# Shaping a nanobody against a DUF4143 protein

The target is a DUF4143 domain-containing protein from Bifidobacterium.

Target sequence: MGGTNRIAYYRDEKGLEVDVILELVDGRWAAVGIKLSDLKVMEKNVDKLHAFKEKVCGNPLSQVREPEFMAFIVGRGDIAYRRDDGILVLPIATLGA

Starting nanobody, numbered sequentially: QVQLVETGGGLVQAGGSLRLSCVASGGISGILLMGWFRQAPGKERDFVAGIIIFAGPTYYQDSVKGRFTISRDNAKNTVYLQMNSLKPEDTAVYYCKAQIIKLGGNPSLYDVWGRGTLVTVSS

Predicted complex (target, then binder):
């Protein structure tokens, strides 16, 4: 169940924040925001995930590969979906089955 | 392929307790969320409790807050639902669900459901 995965939290001095950096096997990774309150809070934070990816992957002294995915976990929603920018949206409390 | 097996259902008196277990097997490394849903006779399947597997935060339906607790045991690939202070309206088939990411060029999401376990709360 991903129990061997490591996680980290990121925040820099300019207020850029990522709730979970999920380390996968063999150096693969993902960035996940957790915004359980509502979708409007998620939308205000989409640019922060993109900015984080650009900051980490644009470092010329690092060989960090691009994340396998970026996602937001939200509280209530109809279904999981993929945004046009590729970010996944995962409701923990789905409506209906 | 991920498979989910629920156990722990049964008949219990109102005010009693039960603990449900959901054991995950197969390609479990892609599981992001797990949760419990229930379906009472004549009703749609309804969310009960969920957990973000890799980070730990939980989320509950209002009607079960304070009475039900979702938890996980990573070493056993198991998610639990501790149900206390049970009421007749908690009677339902309880289903475990996992939401899995399939990695690749276009990452995608899919759900796996268990077969369910019946909980009956008598008055």
């Amino acid at each position: 169940m991903g129990g061997t995965n490591r996680i980290a939290y990121y925040r820099d001095e300019k207020g850029l924040e990522v709730d979970v950096i999920l380390e996968l096997v063999d150096g693969r990774w993902a960035a996940v925001g957790i915004k359980l309150s509502d979708l409007k809070v998620m939308e205000k934070n989409v640019d922060k995930l993109h900015a984080f990816k650009e900051k980490v992957c644009g470092n010329p002294l690092s060989q960090v590969r691009e994340p396998e995915f970026m996602a937001f976990i939200v509280g209530r929603g109809d279904i999981a979906y993929r945004r046009d920018d590729g970010i996944l949206v995962l409701p923990i409390a789905t409506l209906g089955a | 392929q991920v498979q989910l097996v629920e156990t722990g259902g049964g008949l219990v008196q109102a005010g009693g307790s039960l603990r449900l277990s959901c054991v995950a097997s197969g390609g479990i490394s892609g599981i992001l969320l797990m949760g419990w849903f229930r379906q009472a006779p004549g009703k749609e399947r309804d969310f009960v409790a969920g957990i973000i597997i890799f980070a730990g935060p939980t989320y509950y339906q209002d009607s079960v807050k304070g009475r039900f607790t979702i938890s996980r045991d990573n070493a056993k690939n198991t998610v639990y639902l501790q149900m206390n202070s049970l009421k007749p309206e908690d009677t339902a088939v309880y289903y475990c669900k996992a939401q899995i990411i399939k990695l690749g060029g276009n990452p995608s999401l899919y759900d796996v459901w268990g077969r369910g376990t019946l909980v009956t709360v008598s008055s």

All structures and outcomes here are model predictions, untested by experiment.

## Mutant 1

We only have budget for mutants that improve binding. Does Q99Y+K102P qualify?

Prediction: It doesn't; binding goes down.

In CDR3, Gln99 rests on target Leu90. Tyrosine instead meets target Ala80 and hydrogen-bonds to the Pro91 backbone. Position 102 makes no steady contact either way, though proline may constrain the loop. The starting design remains our template, the best so far.

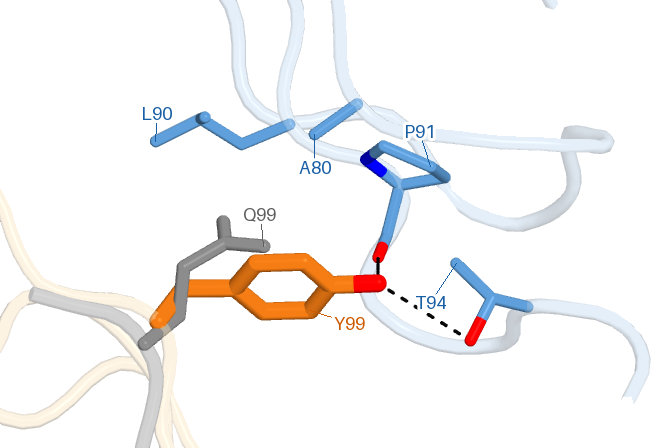
Q99Y near target Ala80, Leu90 and Pro91, with the old side chain gray, the new orange and the target blue. These views use one predicted model apiece and draw its polar contacts as dashes; only those that persist from model to model count as bonds in the text.

## Mutant 2

Does P57V+Q99S+I101V bind better or worse than the template?

Prediction: Better.

The smaller CDR3 residues Ser99 and Val101 still reach target Leu90 and Phe69, respectively, so extra bulk seems unnecessary. In CDR2, Val57 stays peripheral, while Ile52 gains target Ile92. All three changes carry forward.

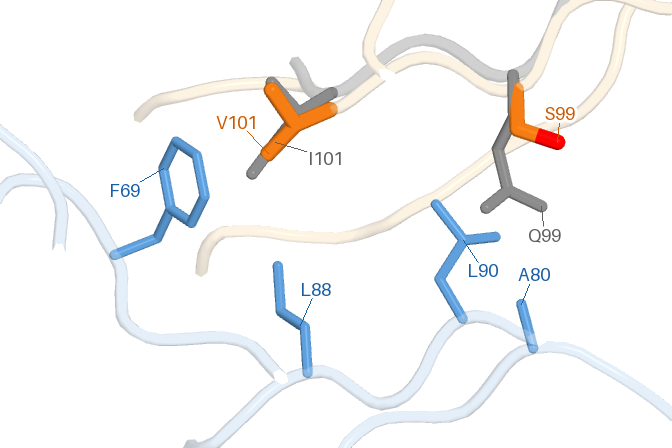
I101V and Q99S near target Phe69, Leu88 and Leu90.

## Mutant 3

Does L33I+G50F+F54I enhance binding?

Prediction: No, it greatly reduces binding.

No reliable pose emerges, so explanations are tentative. In the template, CDR1's Leu33 contacts target Ile73, Leu90 and Ile92, while CDR2's Phe54 covers target Ile7, Val20, Leu22, Val32 and Ile73. Losing that ring may uncover the hydrophobic patch, and Phe50 may crowd a spot where glycine grazes target Ile92.

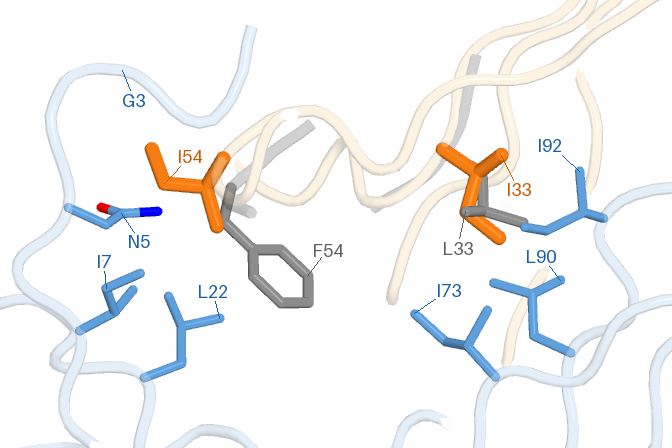
F54I and L33I overlaid on the template pose, near target Ile7, Leu22 and Ile73.

## Mutant 4

Should we expect L33P+Y59K+K97T to boost binding?

Prediction: No, expect a steep decline.

The binder's placement is uncertain. Proline may distort CDR1, and lysine probably cannot replace the Tyr59 ring lying across target Gly75, Arg76, Ile92 and Ala93. The template's Lys97 only brushes target Thr94.

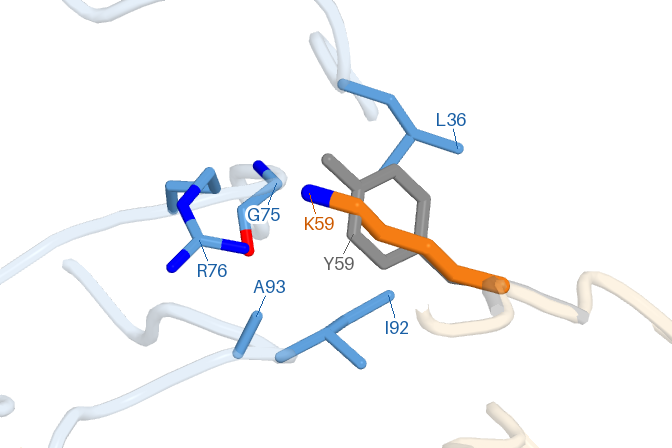
Y59K overlaid on the template pose, near target Gly75, Arg76 and Ile92.

## Mutant 5

Does I28T+I53V+F54Q+N106D qualify as an improvement?

Prediction: It doesn't; binding drops sharply.

There is no dependable complex to inspect, but polar Gln54 seems ill suited to phenylalanine's hydrophobic patch. The other changes could disturb the template's contacts with target Met1 (Ile53 and, faintly, Ile28) and Arg82 (a hydrogen bond from Asn106).

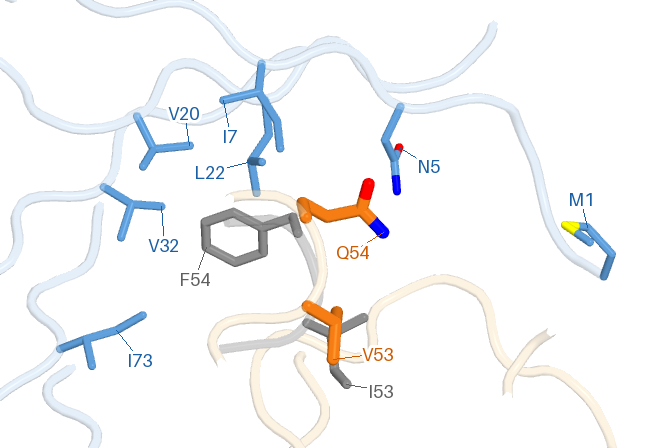
F54Q and I53V near target Met1, Ile7, Val20 and Leu22.

## Mutant 6

Does L32N+F54I+Y59F+S99D leave binding better or worse?

Prediction: Far worse.

The template's Leu32 and Ser99 both touch target Leu90, a presumably poor partner for an amide and a negative charge. The binder also loses the Phe54 ring and Tyr59 hydroxyl. With the pose unresolved, the cause stays open.

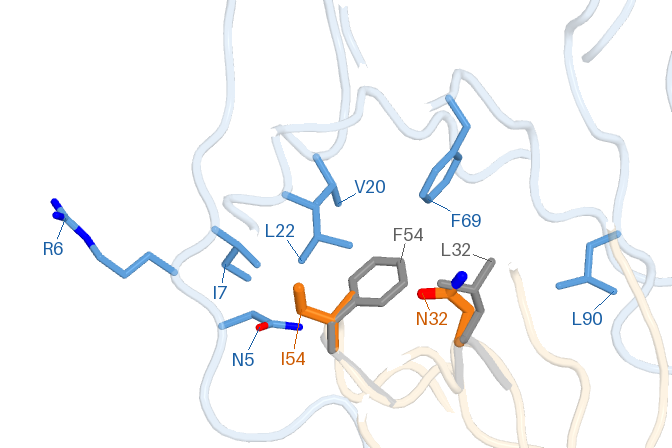
F54I and L32N overlaid on the template pose, near target Leu22, Phe69 and Leu90.

## Mutant 7

Does I31V+L33I+F54Y+D111H enhance binding?

Prediction: Yes, it enhances binding.

Tyr54 keeps a ring against target Ile7 and Leu22, trading the other hydrophobic contacts for Gly2 and a hydrogen bond to Asn5. In CDR3, where Asp111 has no steady partner, histidine meets target Gly96 and Ala97 and hydrogen-bonds to the latter's backbone. Both gains plausibly help, while contacts at binder positions 31 and 33 are unchanged. All four changes enter the template.

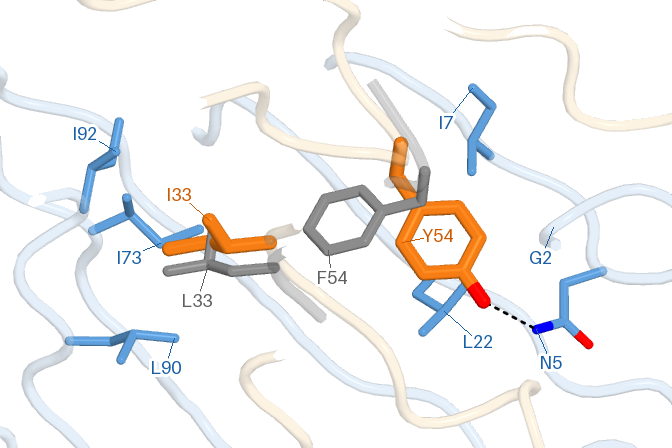
F54Y and L33I near target Asn5, Ile7, Leu22 and Leu90.

## Mutant 8

Should we expect a boost from L32F+I53M+Y54T+V101T?

Prediction: No, expect a large decline.

No convincing pose forms. Thr54 is probably too short to span tyrosine's site, and Thr101 brings polarity to target Phe69 and Leu88. Phe32 and Met53 may also fit differently against target Leu90 and Met1, respectively.

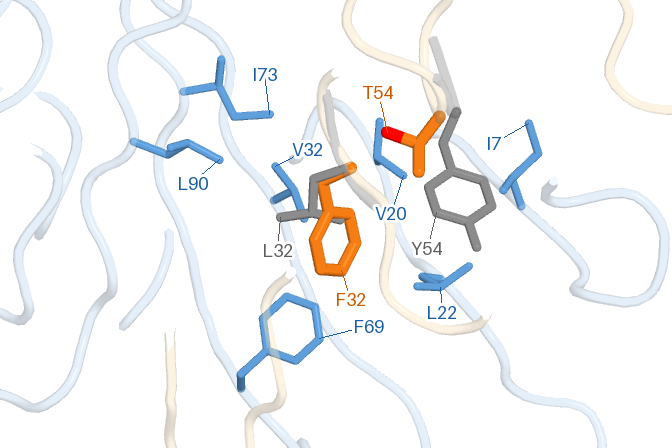
Y54T and L32F overlaid on the template pose, near target Ile7, Leu22 and Phe69.

## Mutant 9

Does Y54L+S99K earn a place in our budget?

Prediction: It doesn't; binding falls steeply.

Leu54 is hydrophobic but lacks tyrosine's ring and its means of bonding to target Asn5. Lys99 would put a charge beside target Leu90. Either could hurt, though the pose is too uncertain to tell.

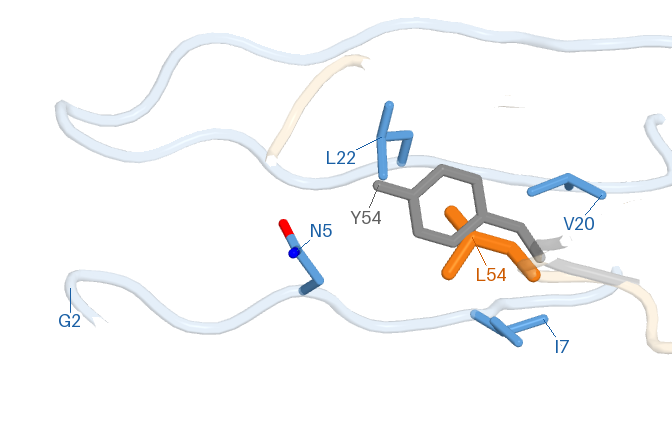
Y54L near target Asn5, Ile7 and Leu22.

## Mutant 10

Is I33L+Y54F+S99Q+H111D better or worse than the template?

Prediction: Worse.

These changes restore starting residues. Leu33 and Gln99 keep their positions' partners, and Phe54 recovers its broad hydrophobic patch. But the hydrogen bond to target Asn5 disappears, and Asp111 lets go of target Gly96 and Ala97, suggesting that those contacts matter.

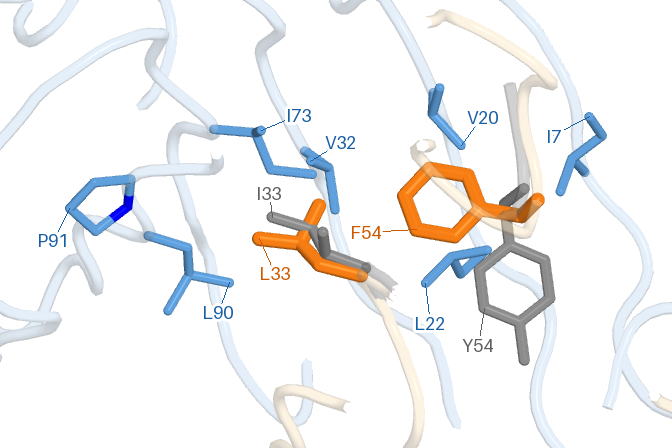
Y54F and I33L near target Val20, Leu22, Ile73 and Leu90.

## Mutant 11

Does L32I+S99D+L103I+L109A strengthen binding?

Prediction: No, it weakens binding considerably.

The three binder leucines together cover target Phe69, Leu88 and Leu90. Reshaping two, truncating the third and adding a nearby charge may spoil this hydrophobic fit, although no trustworthy pose confirms it.

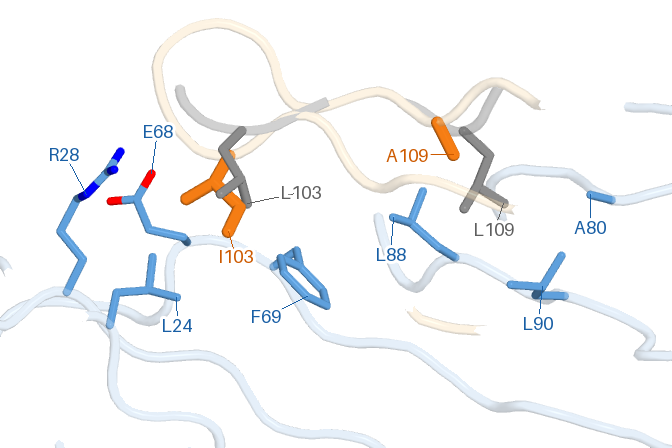
L109A and L103I overlaid on the template pose, near target Phe69, Leu88 and Leu90.

## Mutant 12

Is I52V+P107W likely to boost binding?

Prediction: No, expect a decline.

In CDR3, Trp107 keeps target Phe69, adds Leu88 and hydrogen-bonds to the Glu68 backbone. However, the shorter Val52 loses target Ile92, binder Leu32 disengages, and Tyr54 loses its hydrogen bond. Those losses apparently outweigh the gains.

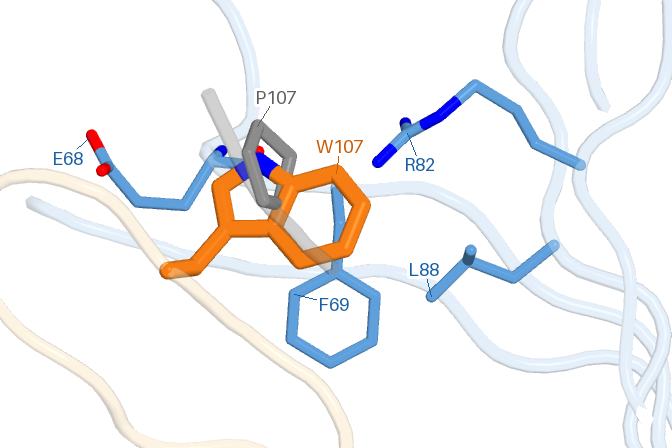
P107W near target Glu68, Phe69 and Leu88.

## Mutant 13

Does L32K+I52L+A55I+L103F make the cut?

Prediction: It doesn't; binding goes far down.

The binder finds no clear seat. Lys32 would bring charge to target Phe69 and Leu90, with a bulkier Phe103 nearby. In CDR2, Leu52 and the enlarged Ile55 might fit poorly around target Ile34.

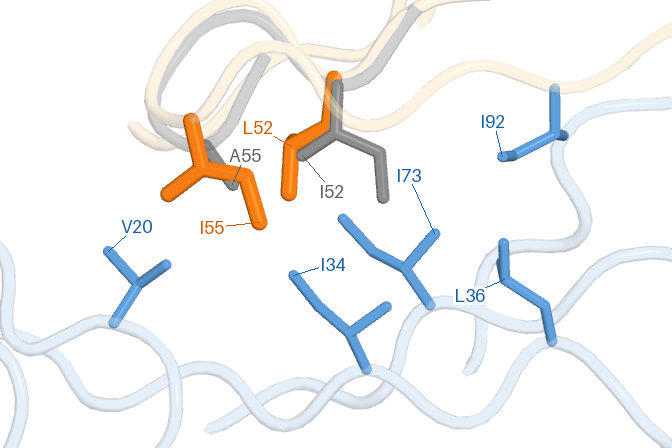
I52L and A55I overlaid on the template pose, near target Val20, Ile34 and Ile73.

## Mutant 14

Does G30L+L109V leave binding better or worse?

Prediction: Better.

In CDR3, the compact Val109 retains target Leu88 and Leu90 and adds Ala80. In CDR1, Leu30 skims target Leu22, Leu24 and Phe69, where glycine has no steady contact. A closer hydrophobic fit may contribute, as may a new hydrogen bond from framework Gln61 to target Arg76. Both changes join the template.

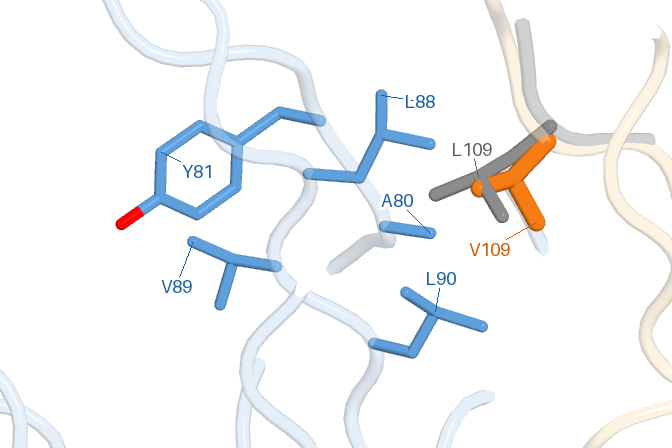
L109V near target Ala80, Leu88 and Leu90.

## Mutant 15

Does I53F+Y54N+L103I enhance binding?

Prediction: No, it greatly reduces binding.

Phe53 loses isoleucine's contact with target Met1. Asn54 still touches target Ile7 and Leu22 but loses Gly2 and the Asn5 hydrogen bond. Ile103 adds target Glu68, apparently too little to offset a looser hold on the target's N-terminus.

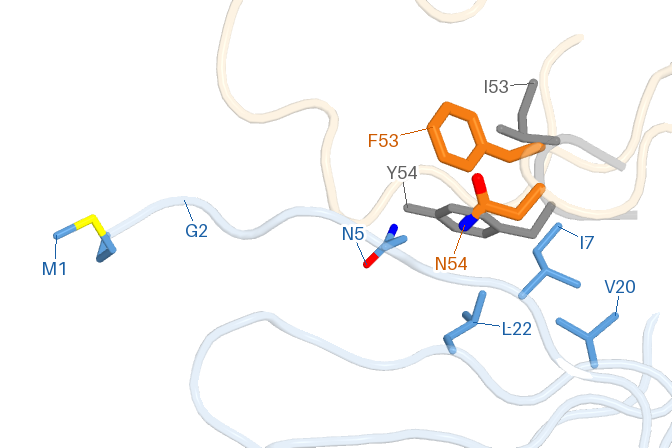
Y54N and I53F near target Met1, Gly2 and Asn5.

## Mutant 16

Should we expect V101L+H111S to boost binding?

Prediction: No, expect a decline.

Ser111 keeps a hydrogen bond to target Gly96 but loses histidine's packing and its bond to target Ala97. Leu101 keeps target Phe69 but loses Leu88. Binder Leu32 and Ile33 also lose target Leu90, perhaps because the longer leucine displaces its neighbors.

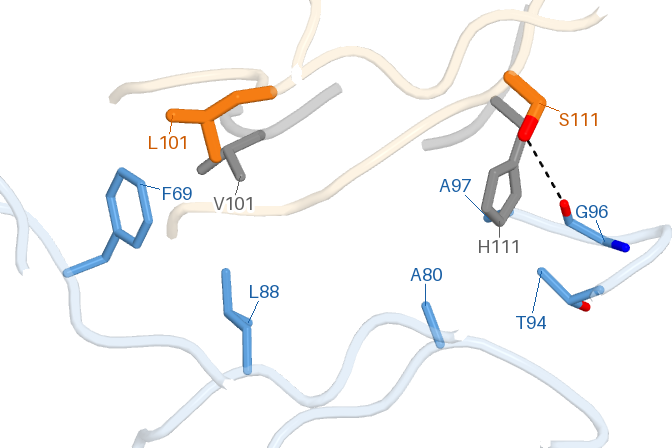
H111S and V101L near target Phe69, Leu88, Gly96 and Ala97.

## Mutant 17

Is Y59P+P107L worth our budget?

Prediction: It isn't; binding drops sharply.

Leu107 adds target Leu88 to Phe69, but Pro59 keeps only target Ile92, giving up Gly75 and Arg76. Nearby binder residues Val57 and Gln61 also lose contacts, suggesting that proline unsettles this whole stretch.

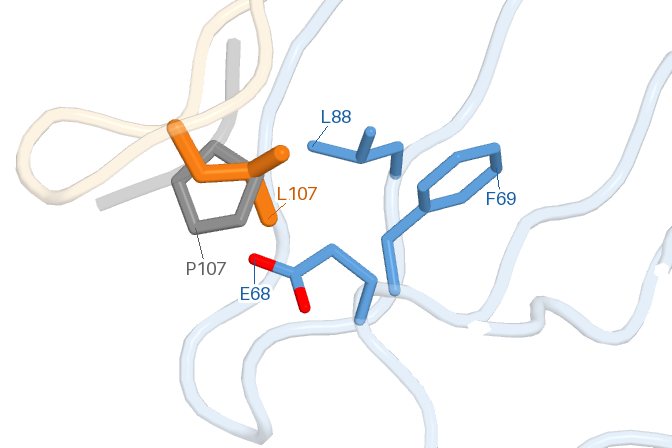
P107L near target Glu68, Phe69 and Leu88.

## Mutant 18

Does I28T+L30G+I33L+V109L bind better or worse than the template?

Prediction: Far worse.

Thr28 only grazes target Met1, Gly30 gives up leucine's light contacts, Leu33 loses target Ile73, and Leu109 loses target Ala80. Framework contacts with target Ile92, Ala93 and Leu95 also thin out. Several small packing losses may add up.

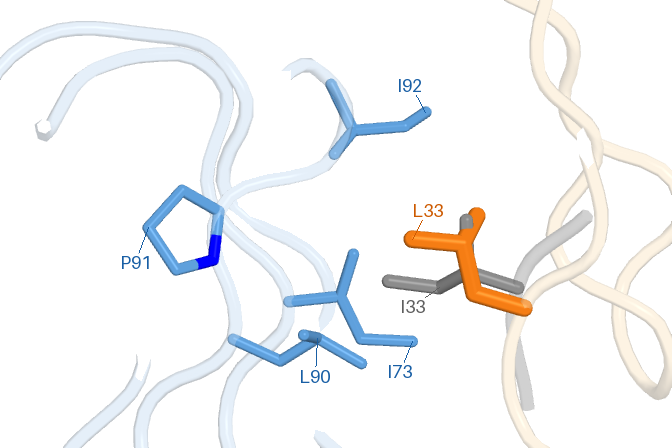
I33L near target Ile73, Leu90 and Ile92.

## Mutant 19

Does Y54F+L103W enhance binding?

Prediction: No, it reduces binding.

Trp103 spreads beyond target Phe69 to residues including Leu22, Leu24 and Arg28. Yet Phe54 lacks the hydroxyl for target Asn5, Leu32 loses target Phe69, and His111 loses its bond to target Gly96. The wider footprint does not seem to compensate.

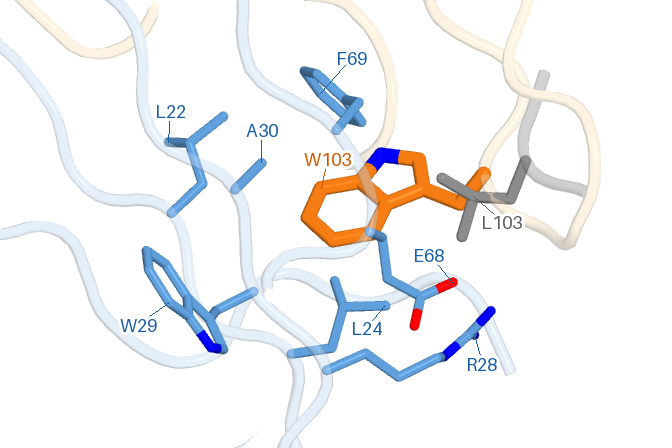
L103W near target Leu22, Leu24, Arg28 and Phe69.

## What the target wants

The best design is mutant 14, predicted to bind far better than the start, with a confidently modelled interface. It carries G30L+I31V+L33I+F54Y+P57V+Q99S+I101V+L109V+D111H.

Final sequence: QVQLVETGGGLVQAGGSLRLSCVASGGISLVLIMGWFRQAPGKERDFVAGIIIYAGVTYYQDSVKGRFTISRDNAKNTVYLQMNSLKPEDTAVYYCKASIVKLGGNPSVYHVWGRGTLVTVSS

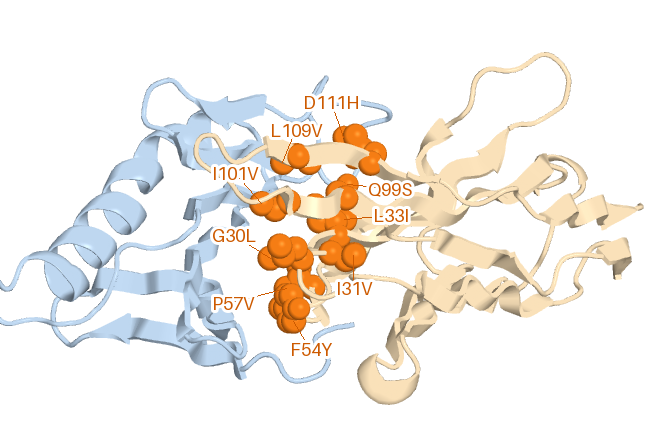
The final complex, with the target pale blue, the binder pale orange and side chains differing from the start as orange spheres.

Every mutant combines changes, so preferences at single positions are inferences.

At the center, the predictions favor medium-sized aliphatic side chains. Binder Leu32, Val101, Leu103 and Val109 cover the target's Phe69, Leu88 and Leu90 patch, while binder Ile33 and Ile52 meet target Ile73 and Ile92. Small, neutral serine suits binder position 99.

Around that center, they favor rings with polar groups. Binder Tyr54 packs against target Ile7 and Leu22 and bonds to Asn5; binder Tyr59 lies over target Gly75 and Arg76; binder His111 holds the target's C-terminal backbone. Binder Ile28 and Ile53 add support at target Met1, as do framework Phe37 and Phe47 around target Ala93.

The predictions disfavor mutants that remove the binder's ring at 54, replace Leu32 or Tyr59, put charge at 99, or put proline at 33 or 59. Mutants with tryptophan at 103 or 107 gain local contacts but lose others and fare worse, so judge added bulk by what happens across the whole interface.